# Substitutions in a minibinder against a Clostridium DUF6171 family protein

Target, a DUF6171 family protein from Clostridium: MDSSCKRCLIQDSINNKYYKTVLEYINSLDASIKTDDTTYKLRLSLCKECDFLINGICNQCGCFVEIRACKKDNYCPNINSKW

Starting binder: SEEFREEFKNDPDTKEFFRILKEKLAANPAGQAQLEELKASDNPSLVGLMQLLMRVTADSPEGQKALVGMNDKMASDPDNSKPAPIRAMKEVLQ

Folding the sequences together gives this model.
């Protein structure tokens, strides 16, 4: 039953039961540490082009990309950084 | 760093998550066996580990919340790279 979804965010993945919890976590973060919506959407679109994105999780850091990408001081952990 | 690993191990989200994980694994022999296989691997998949932890705790809202908070803090170490998250997780799983 291991259905991997490459280049997909958590909502479209087998991990979608976590979708609401991830959104609630992001909404609870202080607005001062979050990036603007345009930058956030750009970062996510770049993650969706990356082969390390599997089921909403980046295989380079083990992180939920939707959380990592929303923080303005974060960066893509890939050696060939996407963002 | 050793300071990061201590802070991670003592973080309330980390402690809460592993408390719940131990309860769920006690009732899930297949999940326990999969975890032991990942712990024994020379090159464990971070996605594979996270997906196992998520699958085992998916029916617990408290477990989900703790896992997400732990995950975000695991990724926040400015010196952290791919090996450091794996190392931190292996130490806590012992």
């Amino acid at each position: 039953m291991d259905s991997s979804c490459k280049r997909c965010l958590i909502q479209d993945s087998i991990n979608n039961k976590y979708y609401k919890t991830v959104l609630e976590y992001i909404n609870s973060l202080d607005a001062s540490i979050k990036t603007d919506d345009t930058t956030y959407k750009l970062r996510l679109s770049l993650c969706k082009e990356c082969d390390f994105l599997i089921n909403g999780i980046c295989n380079q850091c083990g992180c939920f990309v939707e959380i990592r990408a929303c923080k303005k001081d974060n960066y893509c952990p890939n050696i060939n950084s996407k963002w | 760093s050793e300071e990061f690993r201590e802070e991670f191990k003592n973080d309330p989200d980390t402690k809460e998550f592993f408390r719940i994980l131990k309860e769920k694994l006690a009732a899930n022999p297949a999940g326990q066996a999969q975890l032991e296989e990942l712990k024994a691997s020379d090159n464990p998949s971070l996605v594979g580990l996270m997906q196992l932890l998520m699958r085992v705790t998916a029916d617990s809202p408290e477990g989900q919340k703790a896992l997400v908070g732990m995950n975000d803090k695991m990724a926040s170490d400015p010196d952290n790279s791919k090996p450091a998250p794996i190392r931190a997780m292996k130490e806590v799983l012992q």

All structures and outcomes here are computed predictions, untested by experiment.

## Leucine 46 to histidine, asparagine 71 to tryptophan

Q: Binder Leu46, in helix 4, lies against target Cys61 and Gly62; binder Asn71, in helix 5, hydrogen-bonds to the target backbone at Gly62 and Phe64. True or false: these substitutions would cost binding.

A: True, predicted binding falls below the starting design, which remains the incumbent. His46 loses target Cys61, and Trp71 the bond to Phe64. Tryptophan may be too bulky beside this loop.

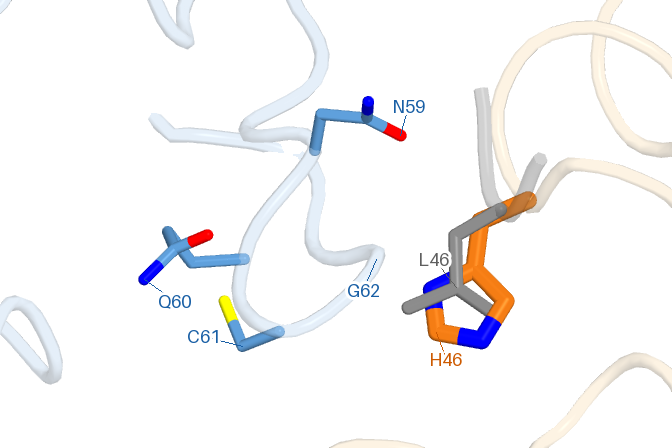
Leucine 46 to histidine near target Cys61 and Gly62, with the old side chain gray, the new orange and target residues blue. In every panel, a dashed line is a polar contact in that particular model; the text follows the consensus of the predictions, so the two can differ.

## Valine 47 to tyrosine, glutamine 64 to valine, lysine 65 to glutamine, asparagine 71 to methionine

Q: Val47 contacts target Ile54, Ile57 and Asn59; Gln64 bonds to target Lys17 and Thr21; Lys65 grazes that threonine; Asn71 holds the target backbone. Gain, loss, or wash?

A: A predicted wash; the incumbent stays. Tyr47 adds a hydrogen bond to target Asn55, while Val64 and Met71 keep only packing, suggesting their predecessors' bonds are replaceable.

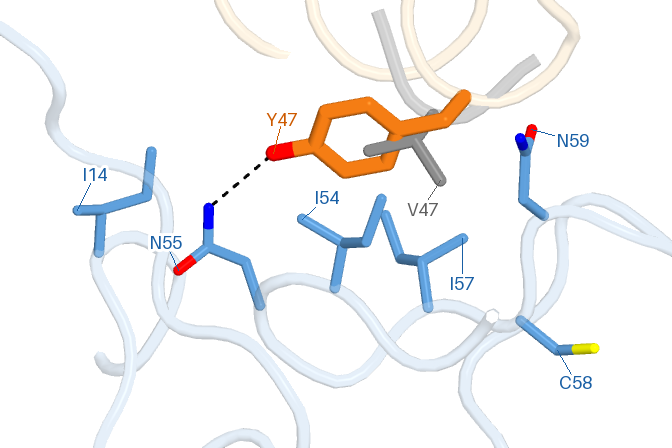
Valine 47 to tyrosine near target Ile54, Asn55, Ile57 and Asn59.

## Leucine 46 to tyrosine, alanine 58 to glutamine, glutamine 64 to methionine, asparagine 71 to isoleucine

Q: Leu46 and Asn71 meet the target's Gly62 loop, Ala58 and Gln64 its Lys17 and Tyr18. Would you keep this design or drop it?

A: Either way; predicted binding holds, and the incumbent stays. Tyr46 bonds to target Gly62, Gln58 and Met64 touch target Lys17, and Ile71 meets target Cys63 and Phe64. Packing may offset lost hydrogen bonds.

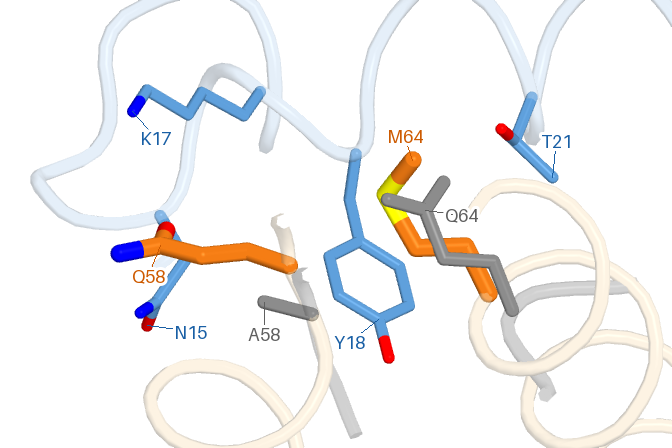
Glutamine 64 to methionine and alanine 58 to glutamine near target Lys17, Tyr18 and Thr21.

## Serine 45 to arginine, methionine 50 to glutamate, glutamine 51 to asparagine, alanine 58 to proline

Q: Ser45 brushes target Asn59, Met50 covers target Gly62, Gln51 bonds to target Asn55, and Ala58 skims target Tyr18. True or false: this design would lose binding.

A: True, predicted binding drops sharply. Asn51 and Pro58 make no lasting contact. Glu50 puts a charge against target Gly62, and proline may distort helix 4.

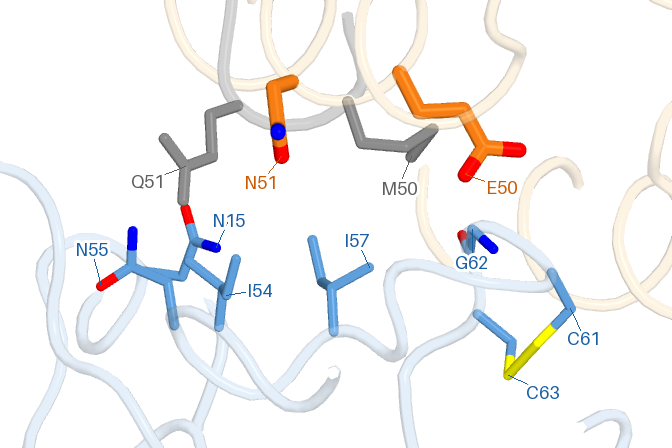
Glutamine 51 to asparagine and methionine 50 to glutamate near target Asn55 and Gly62.

## Aspartate 72 to glutamate, asparagine 80 to glutamate

Q: Asp72 bonds to target Tyr25 and forms a salt bridge with target Lys71; Asn80 grazes target Tyr75. Gain, loss, or wash?

A: A predicted wash, so neither is adopted. Glu72 preserves both interactions, so the longer acid apparently fits. Glu80 has no lasting contact.

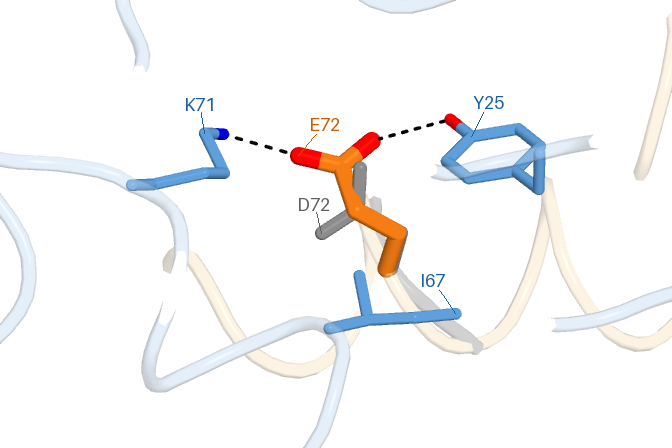
Aspartate 72 to glutamate near target Tyr25, Ile67 and Lys71.

## Leucine 46 to valine, valine 47 to alanine

Q: Leu46 rests on target Cys61 and Gly62, Val47 on target Ile54, Ile57 and Asn59. Keep or drop?

A: Either way; predicted binding doesn't shift, and the incumbent stays. Ala47 keeps valine's partners and Val46 adds a backbone bond to target Asn59, so small residues seem sufficient.

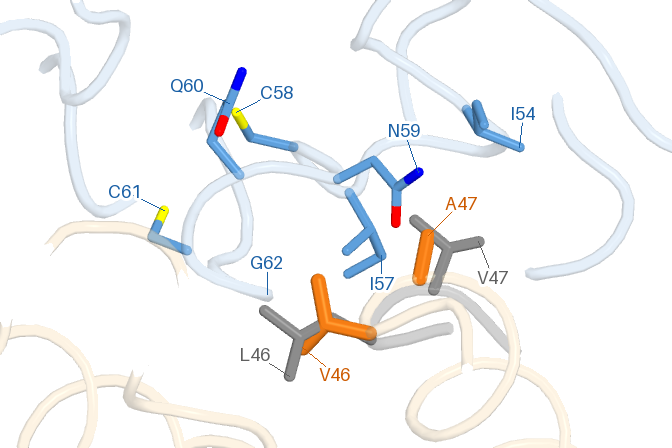
Leucine 46 to valine and valine 47 to alanine near target Ile54, Asn59 and Gly62.

## Leucine 46 to valine, arginine 55 to isoleucine

Q: Leu46 touches target Cys61 and Gly62; Arg55 has no regular partner. True or false: this pair would cost binding.

A: False; predicted binding is retained, as is the incumbent. Val46 touches only target Gly62 and Ile55 nothing, suggesting the Cys61 contact is dispensable.

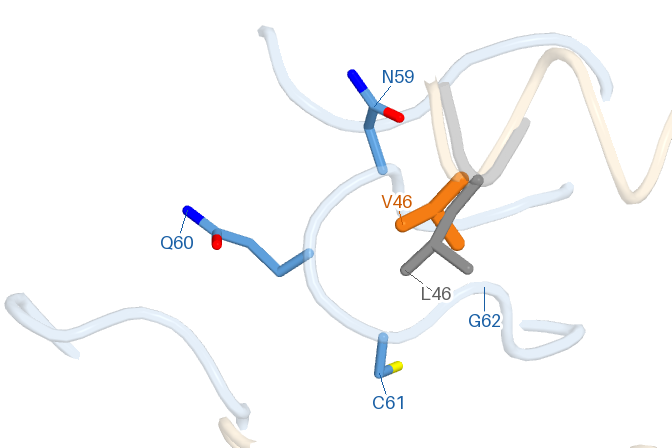
Leucine 46 to valine near target Cys61 and Gly62.

## Lysine 65 to phenylalanine, aspartate 72 to asparagine

Q: In helix 5, Lys65 grazes target Thr21 and Asp72 pairs with target Lys71. Gain, loss, or wash?

A: A predicted wash, leaving the incumbent. Asn72 trades the salt bridge for hydrogen bonds, and Phe65 settles on target Thr21 and Tyr25, perhaps compensating.

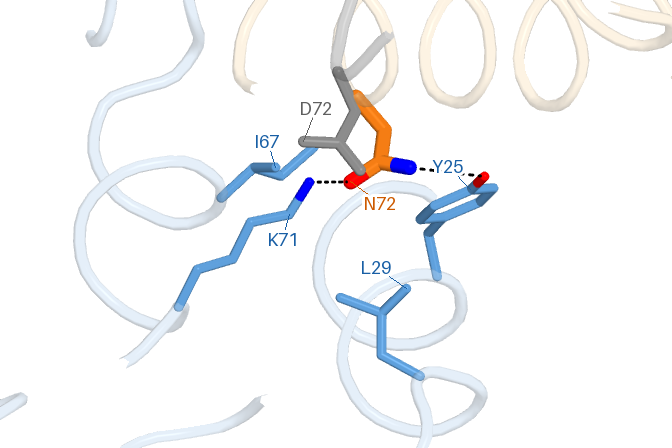
Aspartate 72 to asparagine near target Tyr25, Ile67 and Lys71.

## Serine 45 to leucine, leucine 46 to tryptophan, methionine 54 to tyrosine, asparagine 71 to phenylalanine

Q: Ser45, Leu46 and Asn71 line the target loop from Asn59 to Phe64; Met54 contacts target Asn15, Tyr18 and Phe64. Keep or drop?

A: Drop it; predicted binding suffers badly. No reliable arrangement of the complex emerges, so contacts offer no explanation. Three new aromatics may overcrowd the interface.

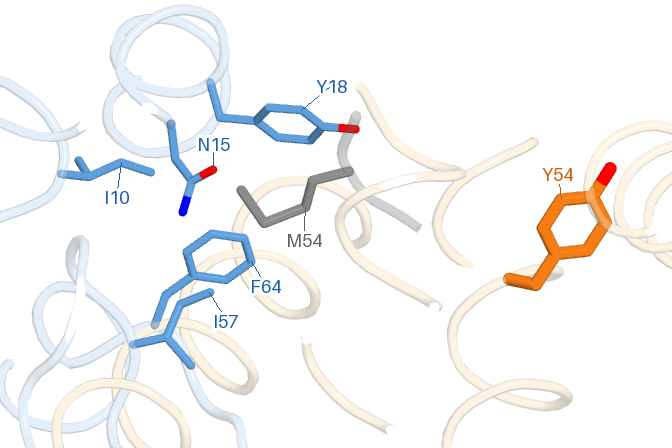
Methionine 54 to tyrosine, overlaid on the earlier pose, near target Tyr18, Ile57 and Phe64.

## Alanine 75 to isoleucine, lysine 82 to leucine

Q: Ala75's backbone bonds to target Arg68; Lys82, in helix 6, touches target Gln60. True or false: this pair would cost binding.

A: False; predicted binding holds, and the incumbent stays. Ile75 packs against target Cys61, Cys63 and Arg68, while Leu82 loses contact. The changes may cancel.

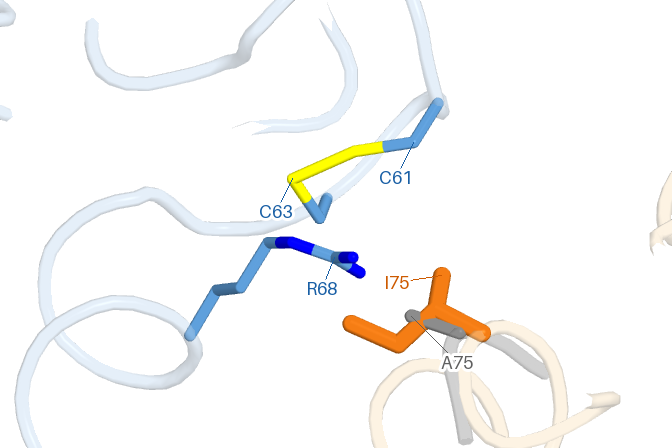
Alanine 75 to isoleucine near target Cys61, Cys63 and Arg68.

## Leucine 46 to tyrosine, methionine 54 to phenylalanine, lysine 65 to asparagine, asparagine 71 to glutamine

Q: Leu46 and Asn71 contact target Gly62, Met54 spans target Tyr18 and Phe64, and Lys65 skims target Thr21. Gain, loss, or wash?

A: A predicted loss. Phe54 keeps only target Tyr18, and Gln71 loses the bond to target Gly62. A rigid ring at 54 may fit worse than a flexible chain.

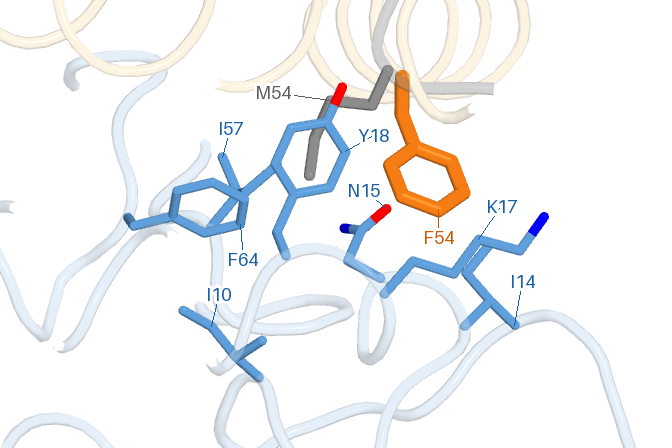
Methionine 54 to phenylalanine near target Asn15, Tyr18 and Phe64.

## Leucine 46 to methionine, valine 47 to alanine, glutamine 51 to methionine, glutamine 64 to isoleucine

Q: Leu46 and Val47 flank target Asn59; Gln51 bonds to target Asn55, and Gln64 to target Lys17 and Thr21. Keep or drop?

A: Keep it; predicted binding improves, and all four substitutions enter the incumbent. Met46, Ala47 and the unchanged Ser45 bond to target Asn59. Met51 reaches target Ile54, and Ile64 covers target Lys17, Tyr18 and Thr21. Closer nonpolar packing may help, though no single substitution can be credited.

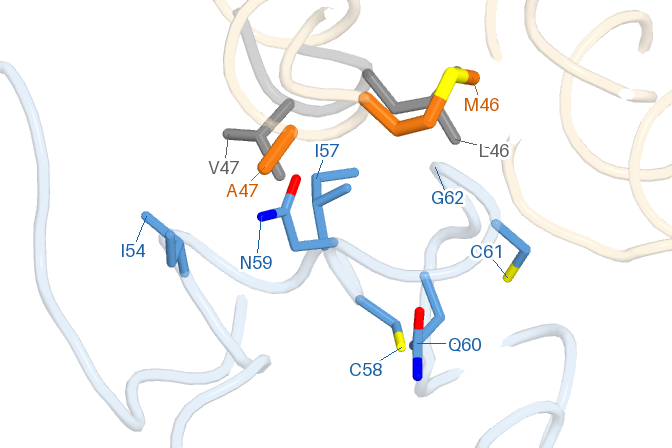
Valine 47 to alanine and leucine 46 to methionine near target Ile54, Asn59 and Cys61.

## Lysine 65 to leucine, glycine 69 to leucine

Q: Lys65 and Gly69 only brush target Thr21 and Tyr25, respectively. True or false: two leucines would cost binding.

A: True, predicted binding falls. Leu69 gains target Tyr25, but binder Leu67 loses target Phe64 and binder Val68 loses target Thr21. The bulk may displace helix 5.

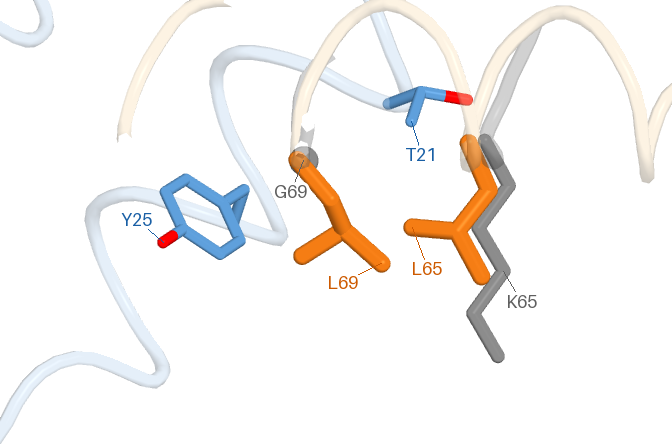
Glycine 69 to leucine and lysine 65 to leucine near target Thr21 and Tyr25.

## Aspartate 79 to lysine, proline 85 to valine

Q: In helix 6, Asp79 has no regular partner and Pro85 grazes target Cys61. Gain, loss, or wash?

A: A predicted gain; both join the incumbent. Lys79 lies against target Tyr75 and Pro77, and binder Pro78 gains target Cys61 and Tyr75. Val85 makes no lasting contact but might help the helix settle.

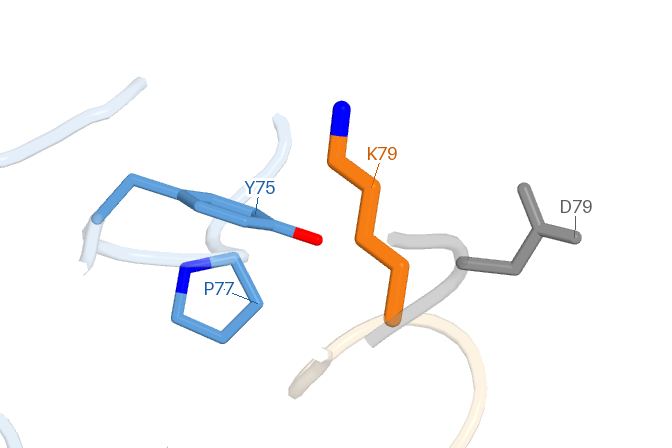
Aspartate 79 to lysine near target Tyr75 and Pro77, with the old binder overlaid on the new pose.

## Isoleucine 64 to threonine, asparagine 71 to glutamine, methionine 74 to leucine, serine 76 to threonine

Q: Ile64 covers target Tyr18 and Thr21, Asn71 and Met74 meet target Gly62, and Ser76 brushes target Tyr75. Keep or drop?

A: Drop it; predicted binding suffers. Gln71 preserves its backbone bonds, but Thr64 loses target Thr21, and Leu74 and Thr76 draw away. Thinner packing is the likely cause.

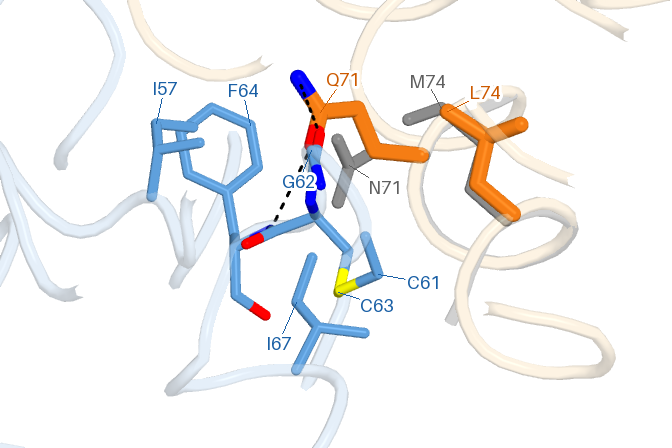
Asparagine 71 to glutamine and methionine 74 to leucine near target Gly62, Cys63 and Phe64.

## Methionine 50 to asparagine, leucine 53 to methionine, alanine 58 to leucine, lysine 65 to arginine

Q: Met50 covers target Gly62; Leu53 and Ala58 graze target Tyr18, and Lys65 target Thr21. True or false: this design would lose binding.

A: True, predicted binding drops sharply. The binder shifts: Asn50 bonds to target Asn59, which Ser45 and Met46 release, and Met53 takes over target Gly62. Position 50 may need a nonpolar chain.

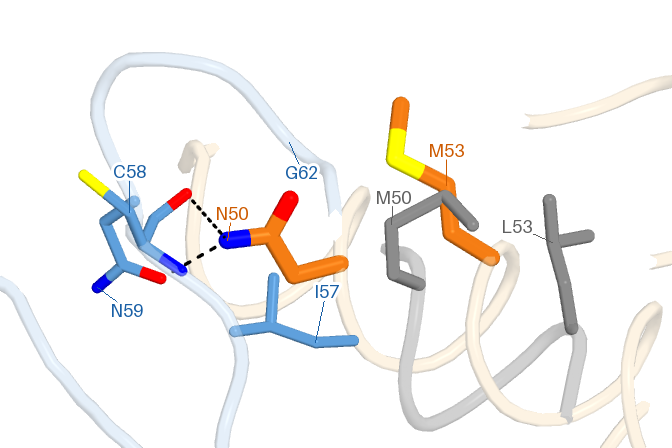
Methionine 50 to asparagine and leucine 53 to methionine near target Asn59 and Gly62.

## Methionine 54 to glutamine, threonine 57 to isoleucine

Q: Met54 contacts target Tyr18 and Phe64; Thr57 hydrogen-bonds to that tyrosine. Gain, loss, or wash?

A: A predicted wash; the incumbent stays. Gln54 reproduces methionine's contacts and Ile57 swaps the bond for packing. Shape seems to matter more than polarity here.

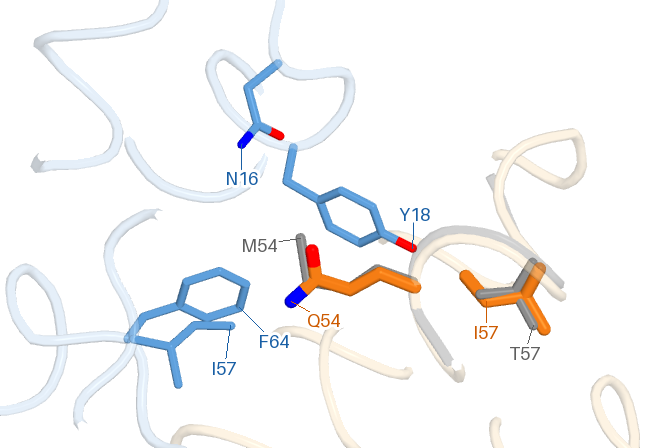
Methionine 54 to glutamine and threonine 57 to isoleucine near target Tyr18 and Phe64.

## Isoleucine 64 to leucine, serine 76 to tyrosine, aspartate 77 to phenylalanine, lysine 79 to methionine

Q: Ile64 rests on target Tyr18 and Thr21. Ser76 grazes target Tyr75, Asp77 bonds to it, and Lys79 lies against it. Keep or drop?

A: Drop it; predicted binding suffers badly. Leu64 loses target Thr21, and the other three all leave target Tyr75, probably loosening both ends of helix 5.

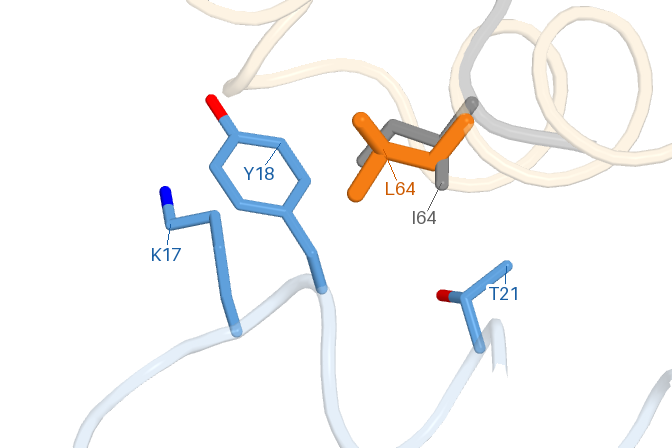
Isoleucine 64 to leucine near target Lys17, Tyr18 and Thr21.

## Methionine 51 to glutamate, isoleucine 64 to valine, leucine 67 to valine, valine 68 to alanine

Q: Met51 touches target Ile54 and Asn55; Ile64, Leu67 and Val68 cover the target helix from Tyr18 to Tyr25. True or false: this design would lose binding.

A: True, predicted binding drops sharply. The binder shifts, Val64 and Val67 leave target Tyr18, and Glu51 sits near target Asp2. Charge repulsion and lost packing may both contribute.

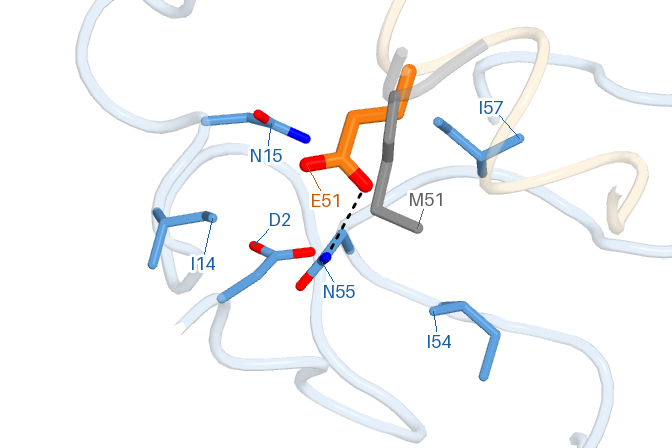
Methionine 51 to glutamate near target Asp2, Ile54 and Asn55.

## What this target wants

The best design carries Met46, Ala47, Met51, Ile64, Lys79 and Val85, and is predicted to bind far better than the start, with a confidently modelled interface.

Final binder: SEEFREEFKNDPDTKEFFRILKEKLAANPAGQAQLEELKASDNPSMAGLMMLLMRVTADSPEGIKALVGMNDKMASDPKNSKPAVIRAMKEVLQ

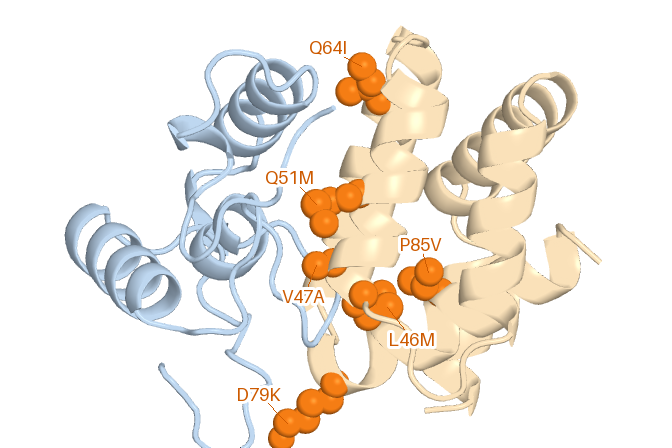
The final complex, target pale blue and binder pale orange, with substituted side chains as orange spheres.

The predictions favor nonpolar binder residues at 64, 67 and 68 over the target's Tyr18 helix, and a flexible, unbranched chain at 54 spanning target Tyr18 and Phe64. Along the target loop from Ile54 to Phe64, they favor methionines at 46, 50 and 51, with alanine sufficient at 47 and asparagine serving well at 71. Binder position 72 accepts an acid or amide facing target Lys71, while Asp77, Pro78 and Lys79 engage target Tyr75.

The predictions disfavor designs with aromatics at binder 54 or 71, polar residues at 50, glutamate at 51, paired leucines at 65 and 69, or smaller residues at 67 and 68. Because the substitutions come in groups, each of these preferences is an inference.